The target was acetone carboxylase from Micrococcaceae, or possibly one domain of it.

Target sequence: MNLLDMMGSEPAPTICSRKGCRAAATTQLLWNNPRIHTPERRKIWLACDDHVAWLEDYLQSRSLWKETVPMTNEEPA

Starting nanobody, numbered sequentially along the chain: QVQLVESGGGLVQAGGSLRLSCAASGFISSNAYIAWYRQAPGKEREWVAAIYLRYGSEKYADSVKGRFTISRDNAKNTVYLQMNSLKPEDTAVYYCYVSSHGPYWGQGTQVTVSA

Predicted starting complex, target first:
Amino acid sequence: MNLLDMMGSEPAPTICSRKGCRAAATTQLLWNNPRIHTPERRKIWLACDDHVAWLEDYLQSRSLWKETVPMTNEEPA
Amino acid sequence: QVQLVESGGGLVQAGGSLRLSCAASGFISSNAYIAWYRQAPGKEREWVAAIYLRYGSEKYADSVKGRFTISRDNAKNTVYLQMNSLKPEDTAVYYCYVSSHGPYWGQGTQVTVSA
Repeated sequence: MNLLDMMGSEPAPTICSRKGCRAAATTQLLWNNPRIHTPERRKIWLACDDHVAWLEDYLQSRSLWKETVPMTNEEPA
Repeated sequence: QVQLVESGGGLVQAGGSLRLSCAASGFISSNAYIAWYRQAPGKEREWVAAIYLRYGSEKYADSVKGRFTISRDNAKNTVYLQMNSLKPEDTAVYYCYVSSHGPYWGQGTQVTVSA
């Protein structure tokens, strides 16, 4: 353990990505636009529980979605 | 394409239990997010519970934590919501949502909890 790990546990931008929402994010929406990204690239949007489906409507309907995962900084090791 | 059909709703007395089912027709990705939402008359739809299939992680709204359990039967391609210790405030239409290469919603199943 080091000091950067302790400081890195503070929530930086962990707020839901929906415009106007300030709820804590619980979910990462991993996506990729194959027109401009390599297949391995993963972009991330953040969602609170109430807005996962709302934010995914955009990604899923445009075939950008890759995975929906829990916040990694809360993952048990 | 995936179609979702919810079942298992009904009228139950407070303190009772119901098990909701969401039967999926079609492939659900192992990366999928599966959730239950509910909507009471005159209120906004609210999130209830979710499972992240790849991680096996389950999450619950504070209002249902300890009373509701989400689960999946891979062999039947079906997701469940076990609802115990039901309260009148749990009365709502319950919707199944699956995020797997397209947003999929069920048509909803009514749950009514009488005092």

Nothing was measured in the laboratory: every structure and every effect on binding described here is a prediction.

The first design changed the binder's tyrosine 33 to arginine in CDR1 and histidine 101 to lysine in CDR3. Predicted affinity was far lower than for the starting sequence, which remained the baseline. Tyr33 had packed against the target's Val52 and Thr68, while His101 lay against the target's Trp65 and hydrogen-bonded through its backbone to Gln60. Both rings gave way to flexible, positive side chains, but without a reliable model of the complex, neither could be singled out.

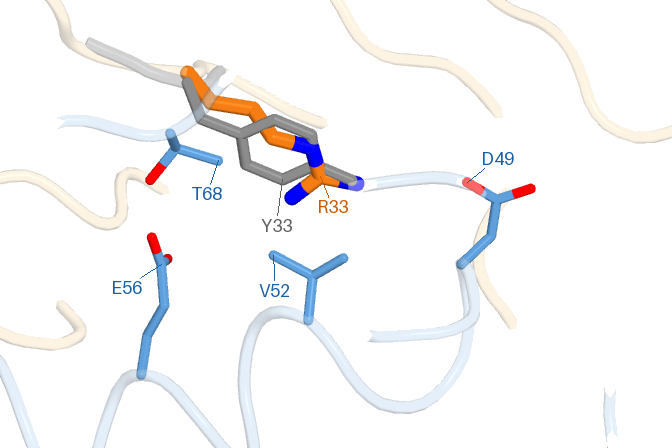
Tyrosine 33 to arginine, overlaid on the baseline pose near Asp49, Val52, Glu56 and Thr68, with the old side chain gray, the new one orange and the target's residues blue. Dashes in these pictures mark polar contacts in a single prediction; the text follows the consensus of the predictions, so the two can differ.

Next came tyrosine 55 to tryptophan in CDR2 and tyrosine 97 to histidine in CDR3. Predicted binding was essentially unchanged, and the baseline stayed. Trp55 covered the target's Val69 and Pro70 as tyrosine had, and His97 kept both the packing on the target's Ala53 and the hydrogen bond to Glu56. Each new ring apparently did the old one's job.

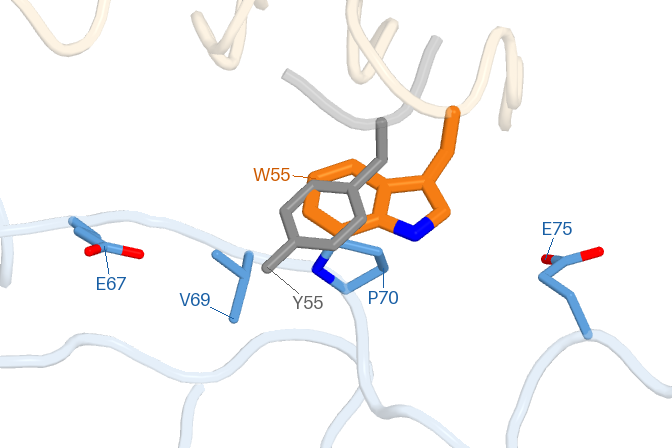
Tyrosine 55 to tryptophan beside the target's Glu67, Val69, Pro70 and Glu75.

Changing asparagine 31 to tyrosine in CDR1 and glycine 102 to tyrosine in CDR3 was predicted to weaken binding greatly. Asn31 had rested on the target's Trp65 and Glu67, and the backbone of Gly102 had bonded to the target's Gln60. No dependable pose emerged. Bulky rings may have crowded these close approaches, or the loop may have needed glycine's backbone freedom.

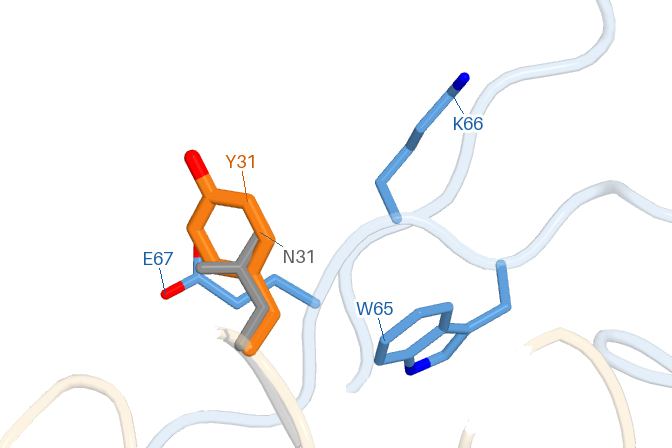
Asparagine 31 to tyrosine, overlaid on the baseline pose near the target's Trp65, Lys66 and Glu67.

With tyrosine 52 to lysine in CDR2 and histidine 101 to phenylalanine, the nanobody was expected to be a much weaker binder. Tyr52 had hydrogen-bonded to the target's Thr27 and packed against Thr27, Val69 and Pro70. Lysine offers no flat ring for such a patch, a plausible cost, though the complex was too uncertain to separate this from the change at 101.

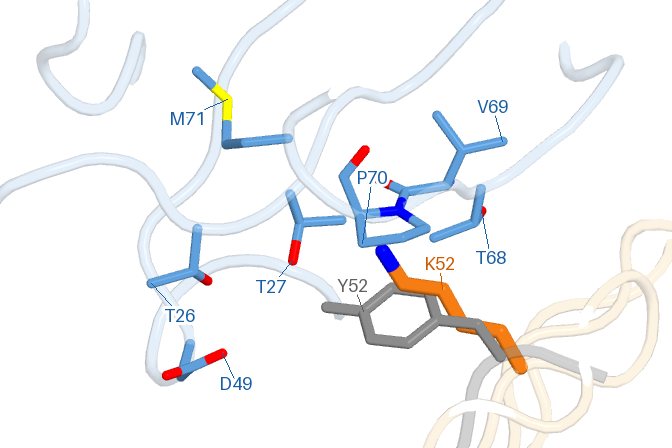
Tyrosine 52 to lysine, overlaid on the baseline pose near the target's Thr27, Val69 and Pro70.

The fifth design combined arginine 54 to tyrosine in CDR2 with proline 103 to serine in CDR3. Predicted affinity decreased. Arg54 had formed a salt bridge with the target's Glu67, which neutral tyrosine cannot do, and Pro103 had leaned on the target's Gln60. Serine may also have loosened the loop, but there was no trustworthy pose in which to check either idea.

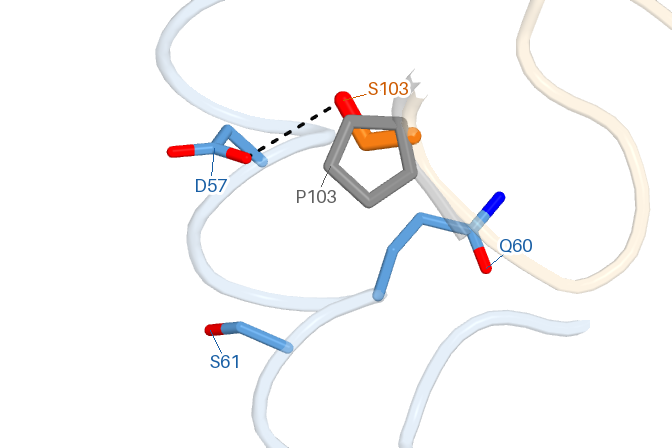
Proline 103 to serine beside the target's Asp57, Gln60 and Ser61.

Three CDR2 mutations followed: tyrosine 52 to glutamine, arginine 54 to isoleucine and tyrosine 55 to glycine. Predicted binding was reduced, and the binder could not be placed with confidence. Together they removed the rings covering the target's Val69 and Pro70 and the charge paired with its Glu67, probably leaving the loop little to grip with.

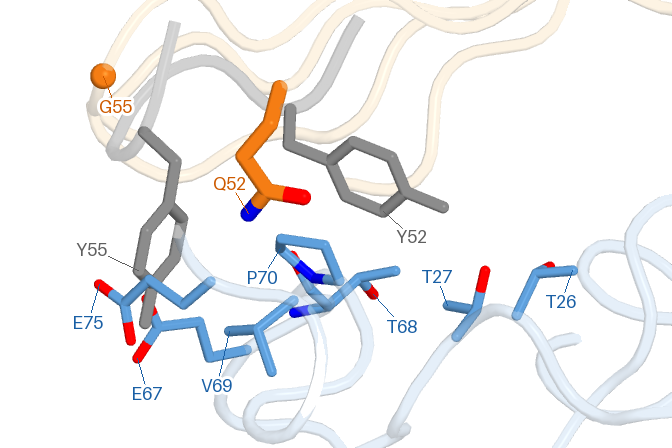
Tyrosine 52 to glutamine and tyrosine 55 to glycine, overlaid on the baseline pose near the target's Thr27, Val69 and Pro70.

Another design carried tyrosine 52 to threonine, arginine 54 to histidine and tyrosine 97 to histidine. Its predicted affinity was much lower, again with no reliable pose. Since His97 had been tolerated earlier, suspicion fell on CDR2. Threonine is probably too short to span the target's Thr27 and Pro70, and a mostly uncharged histidine is a poor partner for its Glu67.

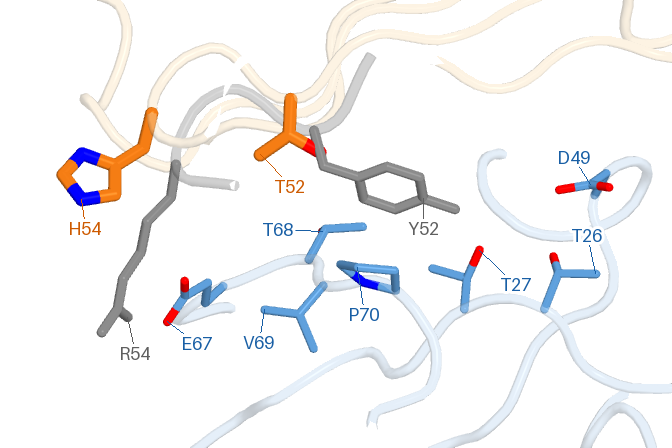
Tyrosine 52 to threonine and arginine 54 to histidine, overlaid on the baseline pose near the target's Thr27, Glu67 and Pro70.

Asparagine 31 to serine, tyrosine 33 to tryptophan and tyrosine 52 to arginine were then tried together. They were predicted to weaken binding sharply, and the binding mode was unresolved. Tryptophan may have fitted poorly against the target's Val52 and Thr68, but the recurring feature was the loss of the binder's Tyr52. Lysine, glutamine, threonine and arginine there had all accompanied a predicted decline, though never as the sole mutation.

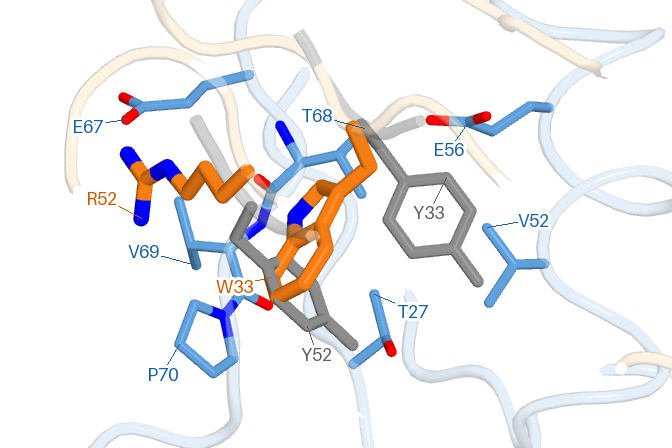
Tyrosine 52 to arginine and tyrosine 33 to tryptophan, overlaid on the baseline pose near the target's Thr27, Val52, Thr68 and Pro70.

The ninth design paired tyrosine 33 to arginine with tyrosine 55 to tryptophan. Predicted affinity increased, and both mutations entered the baseline. Arg33 preserved the packing on the target's Val52 and Thr68 and added a salt bridge to Glu56, a good use of a long side chain with a charged tip. Trp55 now reached beyond the target's Val69 and Pro70 to Glu74, Glu75 and Pro76 in its tail. The binder's Asn31 also gained a backbone-to-backbone hydrogen bond with the target's Thr68.

Neither mutation could take sole credit. However, Arg33 was evidently tolerable, which suggested that Lys101, or its combination with Arg33, had troubled the first design.

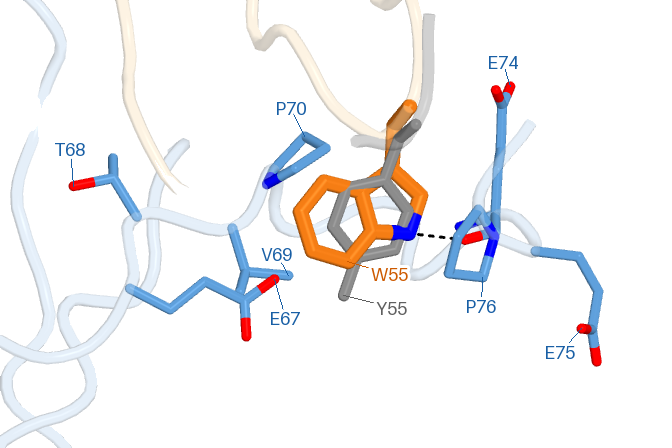
Tyrosine 55 to tryptophan beside the target's Val69, Pro70, Glu74, Glu75 and Pro76.

On this baseline, CDR3 received tyrosine 97 to tryptophan, serine 100 to asparagine and proline 103 to serine. The result was expected to be a far weaker binder. Tyr97 had met the target's helix at Ala53 and Glu56, Pro103 now rested on the target's Asp57, and Ser100 only grazed its Gln60 and Trp65. Tryptophan may have been too large for a site that accepted histidine, or losing proline may have unsettled the loop; no credible pose was available to decide.

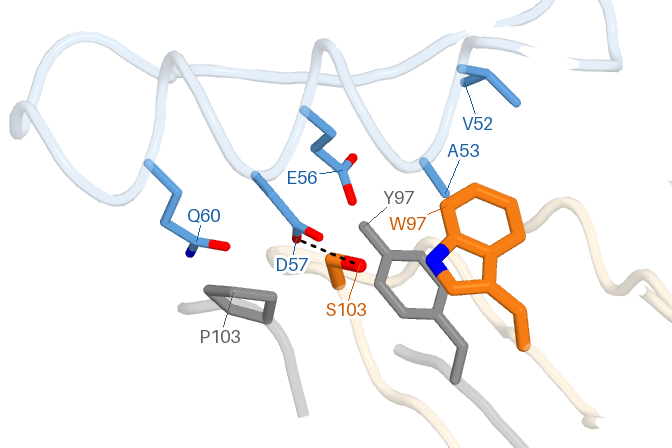
Tyrosine 97 to tryptophan and proline 103 to serine beside the target's Ala53, Glu56, Asp57 and Gln60.

Predicted affinity for the design with asparagine 31 to lysine, serine 100 to aspartate and histidine 101 to glycine was lower. The binder shifted, leaving Lys31 and Asp100 without stable partners, and Gly101 lacked the backbone bond that histidine had made to the target's Gln60. The binder's Arg33 traded its salt bridge with the target's Glu56 for one with Asp49 and left Thr68. The new contacts apparently did not repay these losses.

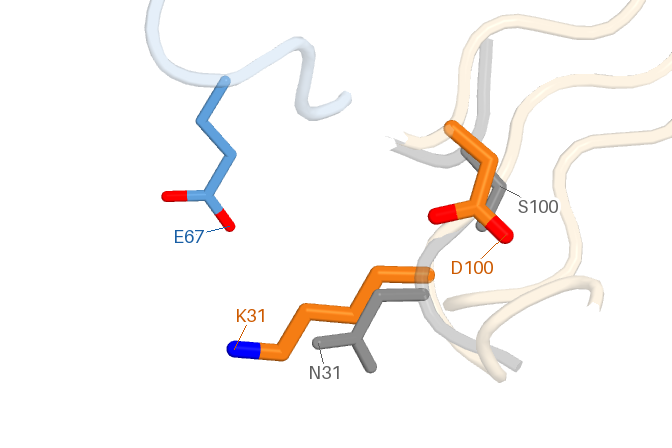
Asparagine 31 to lysine and serine 100 to aspartate, with the old binder overlaid on the new pose and the target's Glu67 drawn.

Serine 100 to aspartate was next combined with tyrosine 104 to arginine, also in CDR3, and predicted binding was reduced. Asp100 merely brushed the target's Thr68, and position 104 had no lasting contact before or after. The pose again slid toward the target's Asp49, while the binder's Asn31 lost its hold on the target's Trp65, Lys66 and Glu67. Asp100 was common to both shifted designs, hinting that a negative charge was unwelcome near this acidic surface.

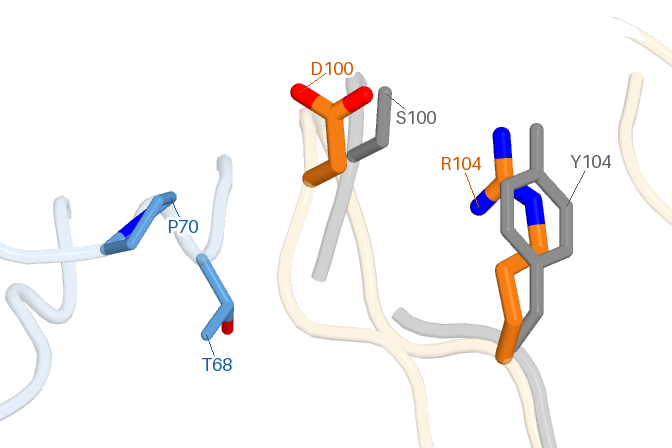
Serine 100 to aspartate and tyrosine 104 to arginine, with the old binder overlaid on the new pose and the target's Thr68 and Pro70 drawn.

Serine 57 to valine in CDR2, together with serine 100 to aspartate, was predicted to weaken binding. Val57 packed on the target's Pro70 as serine had, and Asp100 still only skimmed the target's Gln60 and Trp65. The losses lay elsewhere: the binder's Ala32 left the target's Trp65, and the binder's Arg54 released the target's Pro76 and Ala77. The mutated residues' own contacts did not explain the decline, though Asp100 was again present.

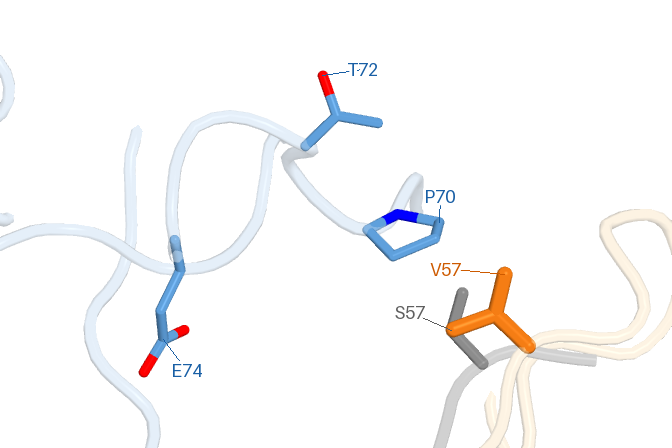
Serine 57 to valine beside the target's Pro70, Thr72 and Glu74.

For serine 100 to alanine with glycine 102 to serine, predicted affinity decreased steeply, and no convincing complex formed in the model. Both changes were small, but the backbone of Gly102 had bonded to the target's Gln60. As with tyrosine earlier, even a small side chain at 102 may have disturbed the required turn, although Ala100 could not be cleared.

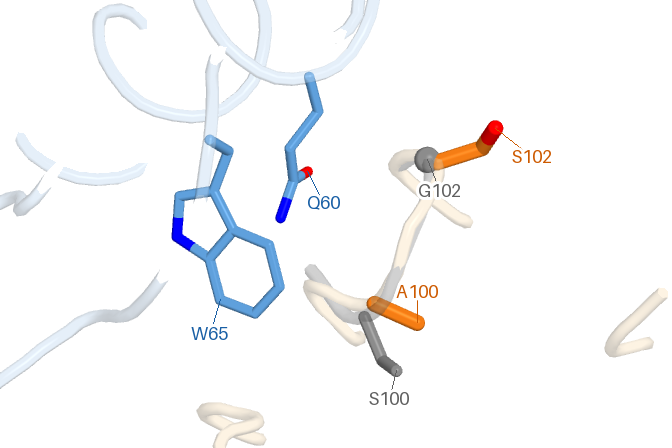
Serine 100 to alanine and glycine 102 to serine beside the target's Gln60 and Trp65.

The following design brought together asparagine 31 to lysine, tyrosine 97 to histidine and tyrosine 104 to arginine. It was expected to be a stronger binder and became the baseline. His97 packed on the target's Ala53 and Glu56 and moved its hydrogen bond to Asp57. Arg104 lay against the target's Asp57 and Gln60, bringing positive charge to an acidic helix that Tyr104 had not engaged. Lys31 kept contact with the target's Glu67 and the backbone bond to Thr68, although it sat near the like charge of the target's Arg42.

The individual contributions were not separable. Still, Lys31 and Arg104 had previously appeared only alongside Asp100, which strengthened the case against that aspartate.

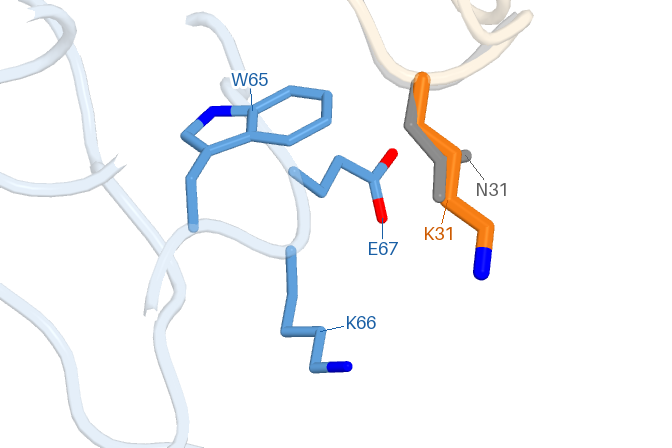
Asparagine 31 to lysine beside the target's Trp65, Lys66 and Glu67.

Serine 57 to valine and histidine 101 to glycine were then added. Predicted binding was improved, and both were kept. Nonpolar Val57 packed on the target's Pro70, which serine by then scarcely reached. His101 had become marginal near the target's Gln60 and Ser63, so glycine probably sacrificed little. The binder's Arg54 recovered its backbone bond to the target's Ala77, and the binder's Ser99 regained one to the target's Gln60 while losing its hydrogen bond to Glu56. Both mutations had earlier appeared in designs with lower predicted affinity, each time with Asp100.

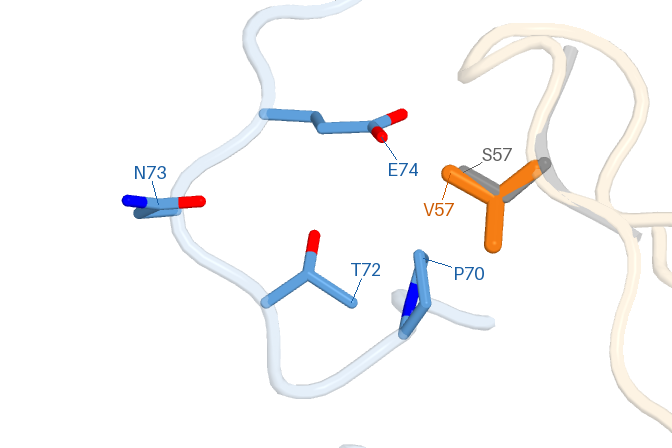
Serine 57 to valine beside the target's Pro70, Thr72, Asn73 and Glu74.

This design was the best overall, with a confidently modelled interface and far higher predicted affinity than the start. It carried Lys31, Arg33, Trp55, Val57, His97, Gly101 and Arg104.

Final sequence: QVQLVESGGGLVQAGGSLRLSCAASGFISSKARIAWYRQAPGKEREWVAAIYLRWGVEKYADSVKGRFTISRDNAKNTVYLQMNSLKPEDTAVYYCHVSSGGPRWGQGTQVTVSA

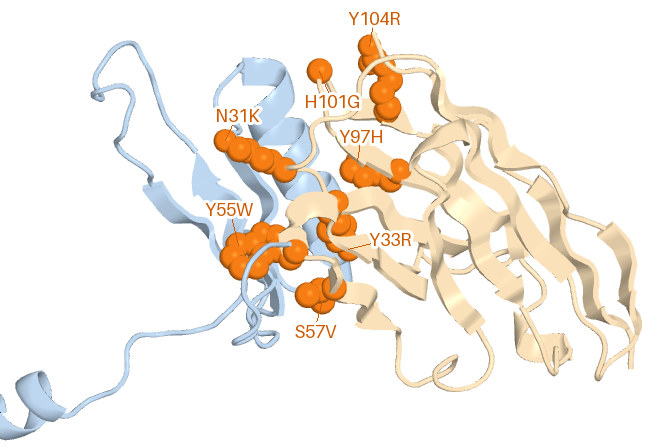
The whole final complex, with the target pale blue, the binder pale orange and the side chains that differ from the start as orange spheres.

Taken together, the predictions favored a binder that held both the target's acidic helix, from Asp49 to Gln60, and the strand and tail running from Trp65 to Ala77. Along the helix, they favored arginine at binder position 33 to pair with Glu56, a modest hydrogen-bonding ring at 97 near Ala53 and Asp57, and Gly102 and Pro103 to fit CDR3 against Gln60 and Asp57. The binder's framework residues Tyr37, Trp47 and Trp105, never mutated, supplied further aromatic packing there. Arg104 belonged to a favorable combination but was not among the final interface's main contacts.

Around the target's Val69 and Pro70, the predictions favored aromatic and nonpolar cover from the binder's Tyr52, Trp55 and Val57. They also favored the binder's Arg54 opposite the target's Glu67, and a residue at binder position 31 whose backbone could pair with the target's Thr68.

They disfavored designs that replaced the binder's Tyr52, Arg54, Gly102 or Pro103, put tryptophan at 33 or 97, tyrosine at 31, or lysine or phenylalanine at 101, or changed Ser100, with aspartate the most repeated example. Because every mutation came with others, these preferences remained inferences from combinations.